# Reading Side-Chain Swaps in a Minibinder for a UspA Domain

A tryptophan, bulky and aromatic, sits on a strand near the end of our target, a UspA domain-containing protein from Cyanobacteriota. What should a 91-residue minibinder offer the surface around it? All structures and binding outcomes here are computed, and none is measured.

Target sequence: MSLFIGDRILVPLDFSQDSFNALDETLNYIKDPNKITVIHVLLPLESVDPGVIWSTLDDDTRQRNIKNTFYERYPKSLVDNLNLVVKIGNPSLEIVDYAKNNNIDLIVIASHGRTGLNRFLLGSVTEKVVRLAQCPVLVWRDYHQDIESP

Starting binder: SEYYKIKYIPPGQAPEGEEGLEEEGRLVRVFVGGVIVYVRLAHPNVFETIEAFIRKDVPEYSEEIIQEILRDVRKALEYMRQGWYVEITIN

Predicted starting complex, target first:
């Protein structure tokens, strides 16, 4: 699998279809799931809904719910040794900091691409990751929509 | 059109895309296999990284064609070191 370079691959996941597609393609190319780290970044509670009653929901529960939801879709028997990391903070910064601090060799991240003059535009998190990451960034886009829906 | 395309943008012109990509951390943009790979020009293995993505994307291309592409990639990287912007597309 020469397309994915190195032994440590980081895949940001926001539970959108595009992010699932990026992870699924990474799993297709990387036969050994222990090379893959999936990162999800939760926003701080105060930035999600300032009117919510916060005494009934805490960060530990939010992180546990993410992990449970992930493994319902990717049972551990199928992704044994895959590393799943849940952070709380700014998505682009947490992704970039994780990649730096853990010597990630490649980030594989989804795009919210659109086509104007056959140009690709990045979503805000992806754009910042591309600009700030010190390792290569592979941006997965839905090129089937671009080709099939000229 | 045939196998690949390399787009050169002269120094001092804003590249199509984000302005922030002009600083010392200049990024090589490689369009391969329906994805975009961004590699920092200053990355110690920038050429080898690009080569790996190309070979994975078009394993059906002959070695002669691959070597032609890689020769032009080397040239493109030298242009970038002199201030140009480059987009590499593998068909």
């Amino acid at each position: 699998m020469s397309l994915f370079i190195g032994d440590r691959i980081l895949v940001p996941l926001d539970f959108s279809q595009d992010s699932f597609n990026a992870l699924d393609e990474t799993l297709n190319y990387i036969k050994d799931p222990n090379k893959i780290t999936v990162i999800h970044v939760l926003l701080p509670l105060e930035s999600v809904d300032p009117g919510v009653i916060w005494s009934t929901l805490d960060d530990d529960t939010r992180q546990r719910n993410i992990k449970n939801t992930f493994y319902e879709r990717y049972p551990k028997s199928l992704v044994d040794n895959l590393n799943l990391v849940v952070k709380i903070g700014n998505p682009s910064l947490e992704i970039v900091d994780y990649a730096k601090n853990n010597n990630i060799d490649l980030i594989v991240i989804a795009s919210h691409g659109r086509t104007g003059l056959n140009r690709f535009l990045l979503g805000s998190v992806t754009e910042k990751v591309v600009r700030l990451a010190q390792c290569p960034v592979l941006v997965w886009r839905d090129y089937h929509q671009d080709i099939e829906s000229p | 059109s045939e196998y690949y395309k390399i787009k050169y943008i002269p120094p001092g012109q804003a590249p199509e895309g984000e302005e922030g990509l002009e600083e010392e951390g200049r990024l090589v943009r490689v369009f391969v296999g329906g994805v975009i790979v961004y590699v920092r020009l200053a990355h110690p293995n920038v050429f080898e990284t690009i080569e790996a993505f190309i070979r994975k994307d078009v394993p059906e291309y002959s070695e002669e064609i691959i070597q032609e592409i890689l020769r032009d990639v080397r040239k493109a990287l030298e242009y970038m070191r002199q201030g140009w912007y480059v987009e590499i597309t593998i068909n």

Each trial swaps binder residues in the baseline, the best design so far. At the outset, the binder has no reliable predicted placement on the target.

## 1. F53M

Binder F53, in helix 2, has no assignable partner yet. What happens if flexible methionine replaces its ring?

Result: The modelled interaction gets weaker, so F53 stays. Neither version docks convincingly, leaving no contacts to explain the difference.

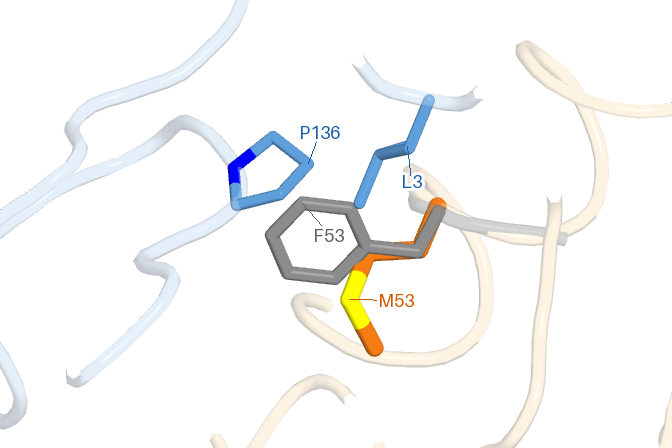
F53M near target L3 and P136, with the old binder laid onto the new pose (old side chain gray, new orange, target residues blue). Here and below, any dashes link polar atoms that lie close in one sampled model; the text goes by what most predictions agree on, which may be fewer bonds.

## 2. G34K+V37L

Binder G34 lies in a loop and V37 in strand 3, both without defined partners. What do lysine and leucine change?

Result: The modelled interaction gets far stronger, and this becomes the baseline. K34 rests against target W140 and forms a backbone-to-backbone hydrogen bond with target R141, while L37 grazes target P136, V137 and L138. The pair may help align the binder along the target strand, but this trial cannot divide the credit.

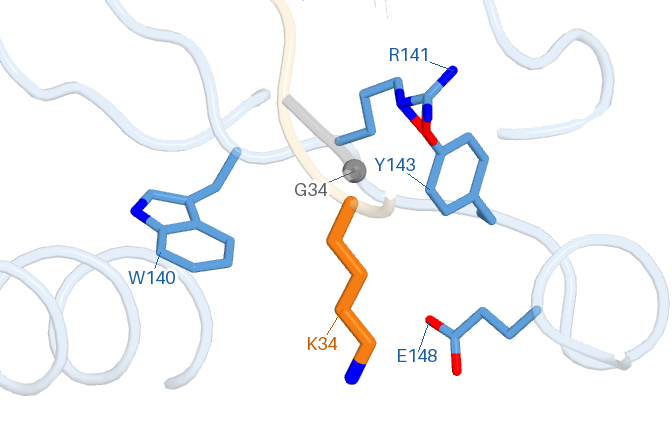
G34K with target W140, R141, Y143 and E148.

## 3. K56V

In helix 2, binder K56 leans on target Y29. How does a short, branched valine compare?

Result: The swap is expected to reduce affinity greatly, and is dropped. The binder no longer docks reliably, perhaps because valine, branching next to the backbone, suits a helix poorly.

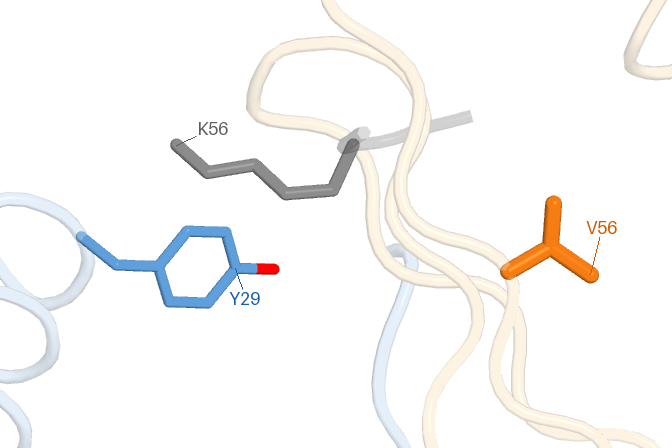
K56V laid onto the earlier design's pose, beside target Y29.

## 4. R40S

Binder R40, on strand 3, hydrogen-bonds to the backbone of target R131 and A133 and lies against Q134. What follows from a small polar serine?

Result: The modelled interaction weakens, and R40 remains. The pose shifts, with serine finding no lasting partner. It probably cannot reach the backbone oxygens that accept arginine's hydrogen bonds.

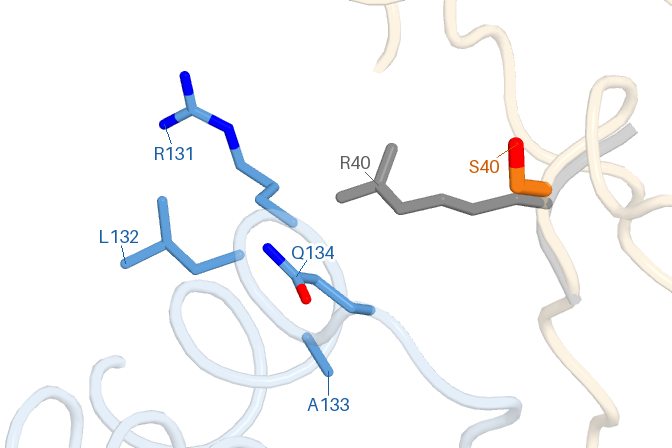
R40S with target R131, L132, A133 and Q134.

## 5. I36L

On strand 3, binder I36 pairs its backbone with target V139 and touches target R141. Does moving its branch point matter?

Result: Leucine is expected to reduce affinity, so the baseline holds. The backbone bond survives, but the R141 contact disappears, as does that between binder H43 and target P136. Isoleucine's shape and preference for strands may seat this segment better.

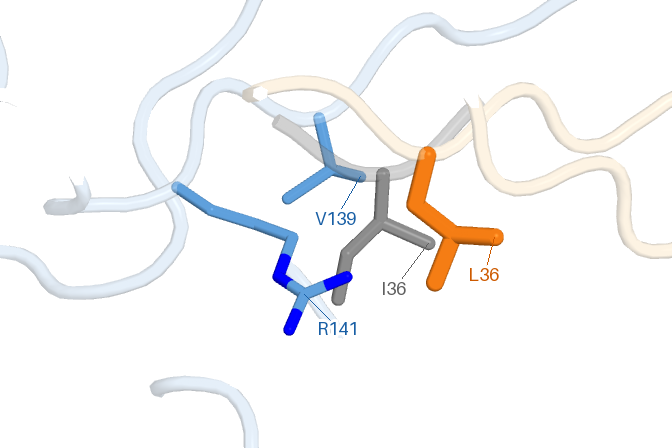
I36L with target V139 and R141.

## 6. E87Y

Binder E87, in strand 4, has no consistent target partner. What does an aromatic ring do here?

Result: Predicted affinity is essentially unchanged, and E87 stays. Tyrosine meets target P150, the chain's last residue, which may be too mobile to offer much grip.

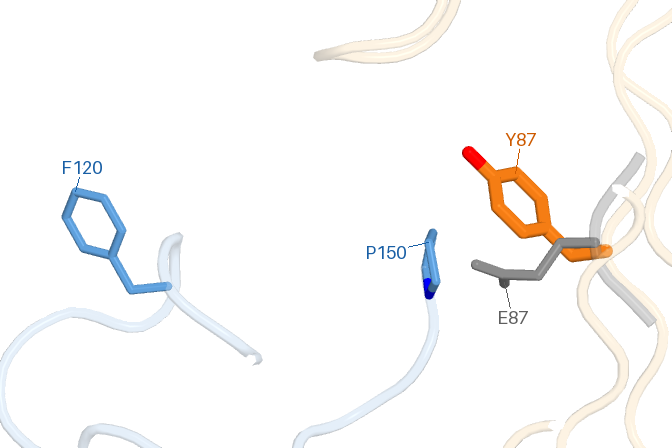
E87Y with target F120 and P150.

## 7. R40T

Return to binder R40, with its bonds to the backbone of target R131 and A133 and its contact with Q134. How does strand-friendly threonine fare?

Result: The modelled interaction gets weaker, so arginine is retained. Like serine, threonine holds no steady contact, suggesting that reach matters more here than strand preference.

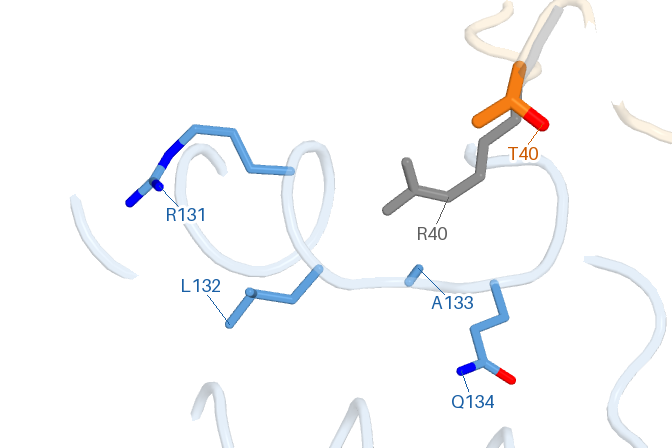
R40T with target R131, L132, A133 and Q134.

## 8. A52I

Binder A52, in helix 2, sits against target L3. What comes of offering that leucine a larger hydrophobic neighbour?

Result: A far weaker modelled interaction rules the swap out. No dependable placement remains. Isoleucine may crowd a gap sized for a methyl group, or strain the helix.

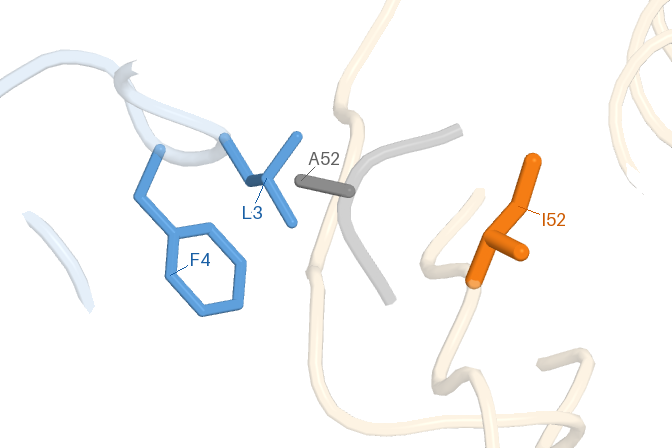
A52I laid onto the earlier design's pose, near target L3 and F4.

## 9. T49I

A helical turn away, binder T49 touches target P136. What if we keep the branching but trade the hydroxyl for more hydrocarbon?

Result: This is expected to reduce affinity sharply, and T49 stays. Docking becomes uncertain, possibly because this face of helix 2 has little room for added bulk.

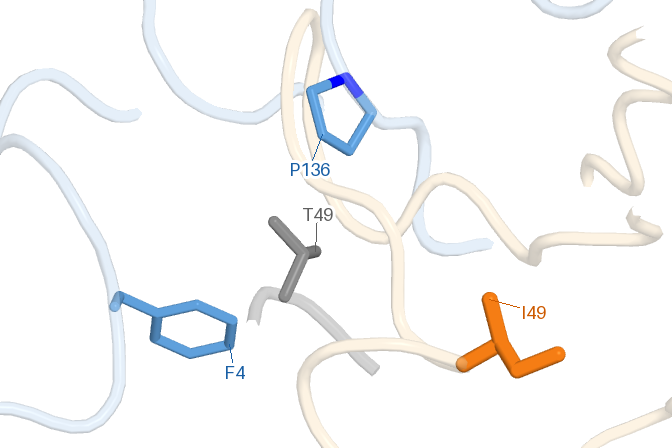
T49I laid onto the earlier design's pose, near target F4 and P136.

## 10. K56A

Binder K56 still rests on target Y29. What happens when it is trimmed to alanine?

Result: The modelled interaction gets stronger, and A56 joins the baseline. In a shifted pose, alanine meets target L3. Binder L21 now reaches target E127 and V130, and binder E23 forms a salt bridge with target R131. Since valine also removes the charge, alanine's small size and comfort in helices are the likelier explanation.

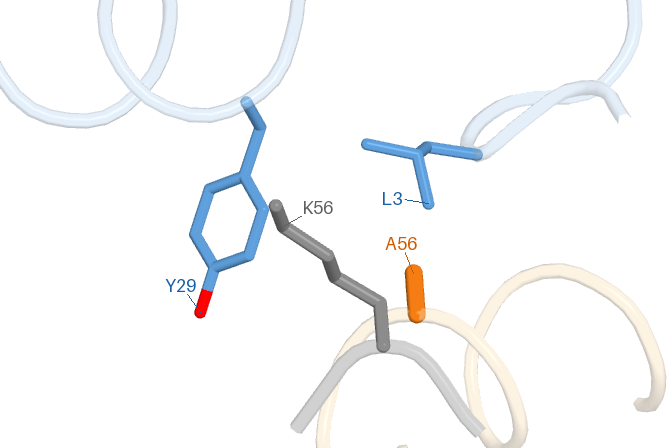
K56A with target L3 and Y29.

## 11. I36V+E48H

Binder I36 bonds to the backbone of target V139 and contacts R141, while binder E48, in helix 2, just brushes target I5. How do valine and histidine perform together?

Result: The modelled interaction gets much weaker, and neither swap is kept. The binder loses any clear placement. Reduced packing at 36 or the lost charge at 48 could be responsible, but the effects cannot be separated.

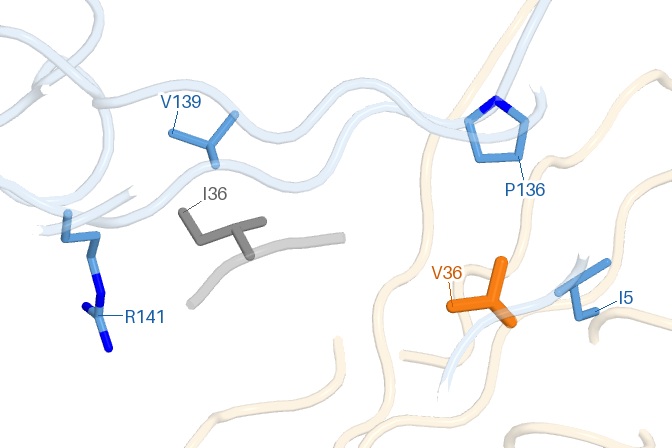
I36V, with the variant laid onto the earlier design's pose, near target I5, P136, V139 and R141.

## 12. L37V

In the current baseline, binder L37 on strand 3 nestles against target L138. What does restoring the starting valine do?

Result: The reversal is expected to reduce affinity, so L37 stays. Valine still touches L138, and binder R40 and F53 gain contacts with target Q134 and L106, respectively. However, binder L21 leaves target E127 and V130, and binder E23 loses its salt bridge. Leucine may hold an orientation that lets those residues engage.

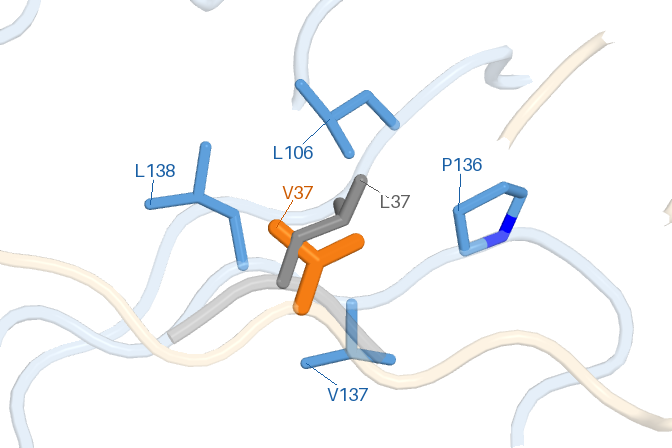
L37V with target L106, P136, V137 and L138.

## 13. I36Y

Consider binder I36 again, paired with target V139 and lying against target R141. What does a large ring bearing a hydroxyl bring?

Result: The modelled interaction weakens, leaving I36 in place. Tyrosine keeps both contacts and adds a hydrogen bond to R141. The pose shifts, bringing binder A52 and F53 onto target F4, but separating binder L21 from target E127 and V130 and breaking binder E23's salt bridge. Those losses plausibly outweigh the gains.

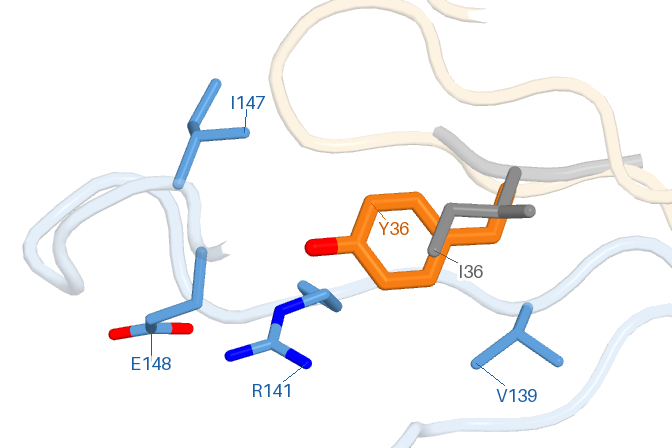
I36Y with target V139, R141, I147 and E148.

## 14. D57M

Binder D57, in helix 2, only skims target Y29. How does an uncharged methionine compare?

Result: The swap is expected to enhance affinity and enters the baseline. Methionine's contact with Y29 is also faint. Binder E48 gains target I5 and binder A52 gains target F4, while binder T49 and A52 lose I5 and binder L21 loses target V130. These mixed changes give no clear explanation, though removing a charge beside a hydrophobic patch may help.

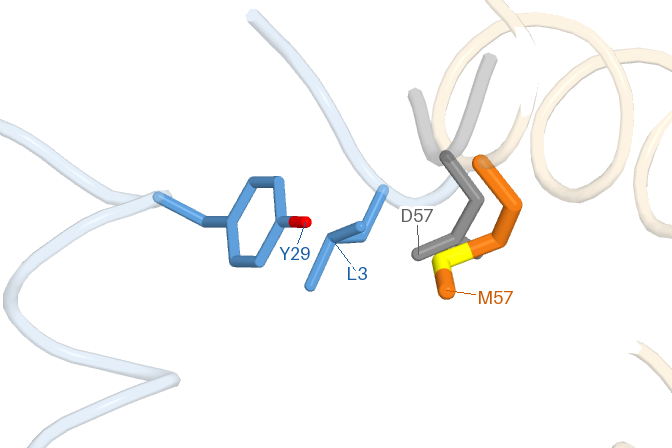
D57M with target L3 and Y29.

## 15. F31T

Binder F31, on strand 2, makes no sustained contact with the target. Does a threonine there make any difference?

Result: The modelled interaction strengthens, and T31 is carried forward. Threonine has no steady partner either. Binder L21 regains target V130, while binder E48 and A56 lose target I5 and L3, respectively. The contacts do not settle the cause, which may lie in the binder's own sheet.

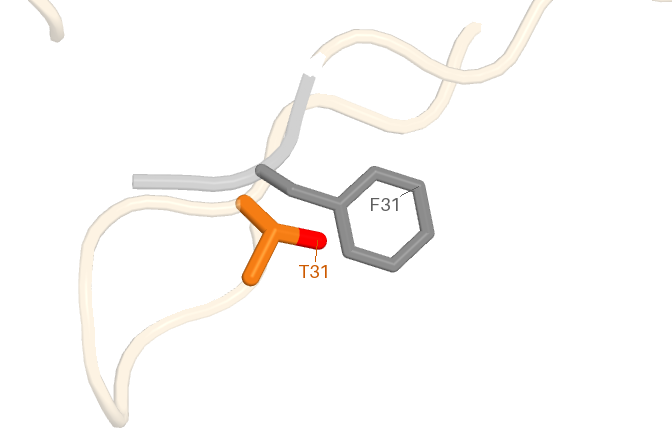
F31T, with no target residue close enough to be drawn.

## 16. V35F

On strand 3, binder V35 touches target L138 and W140. What happens with phenylalanine beside that tryptophan?

Result: The modelled interaction stays about level, so V35 remains. The ring keeps both partners and adds target E25 and Y29, while binder L37 and E48 pick up target L138 and I5, respectively. The cost of fitting the ring may cancel the extra contact.

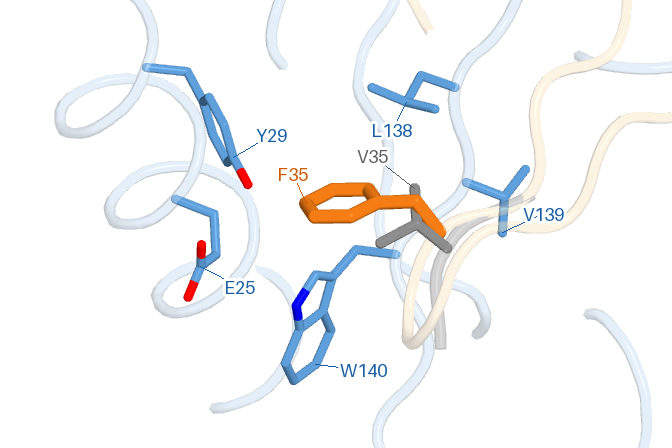
V35F with target E25, Y29, L138, V139 and W140.

## What does this target want from a binder?

The best design carries F31T+G34K+V37L+K56A+D57M. Its interface is confidently predicted, and its modelled interaction is far stronger than the starting binder's.

Final binder: SEYYKIKYIPPGQAPEGEEGLEEEGRLVRVTVGKVILYVRLAHPNVFETIEAFIRAMVPEYSEEIIQEILRDVRKALEYMRQGWYVEITIN

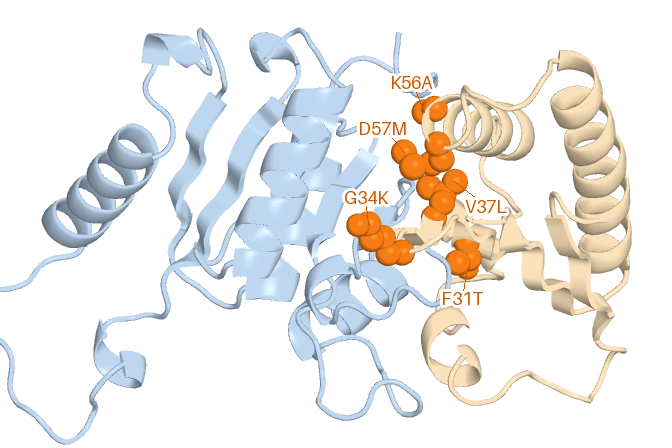
The whole final complex, with the target pale blue, the binder pale orange and side chains that differ from the start as orange spheres.

The predictions favor strand pairing at the centre, where the backbones of binder K34, I36 and Y38 bond to target R141, V139 and V137, respectively. Hydrophobic side chains accompany it: binder V35 meets target L138 and W140, Y38 meets target V130 and V139, and V39 joins H43 against target P136. Among the residues tried, the binder does best with isoleucine at 36, leucine at 37 and a long arginine at 40, which reaches the backbone of target V130, R131 and A133.

On helix 2, the predictions favor compact residues at 49, 52 and 56, with T49 against target I5 and P136. Larger nonpolar residues complete that face, F53 on target L138 and M57 on target Y29. Elsewhere, binder L21 covers target E127 and V130, acidic E23 pairs with target R131, and E24 touches target L132. Away from the interface, threonine is preferred to phenylalanine at binder position 31.

The predictions argue against isoleucine at binder positions 49 or 52, valine at 56, and short side chains at 40. They also discourage gaining a local contact at the expense of binder L21's packing and E23's salt bridge.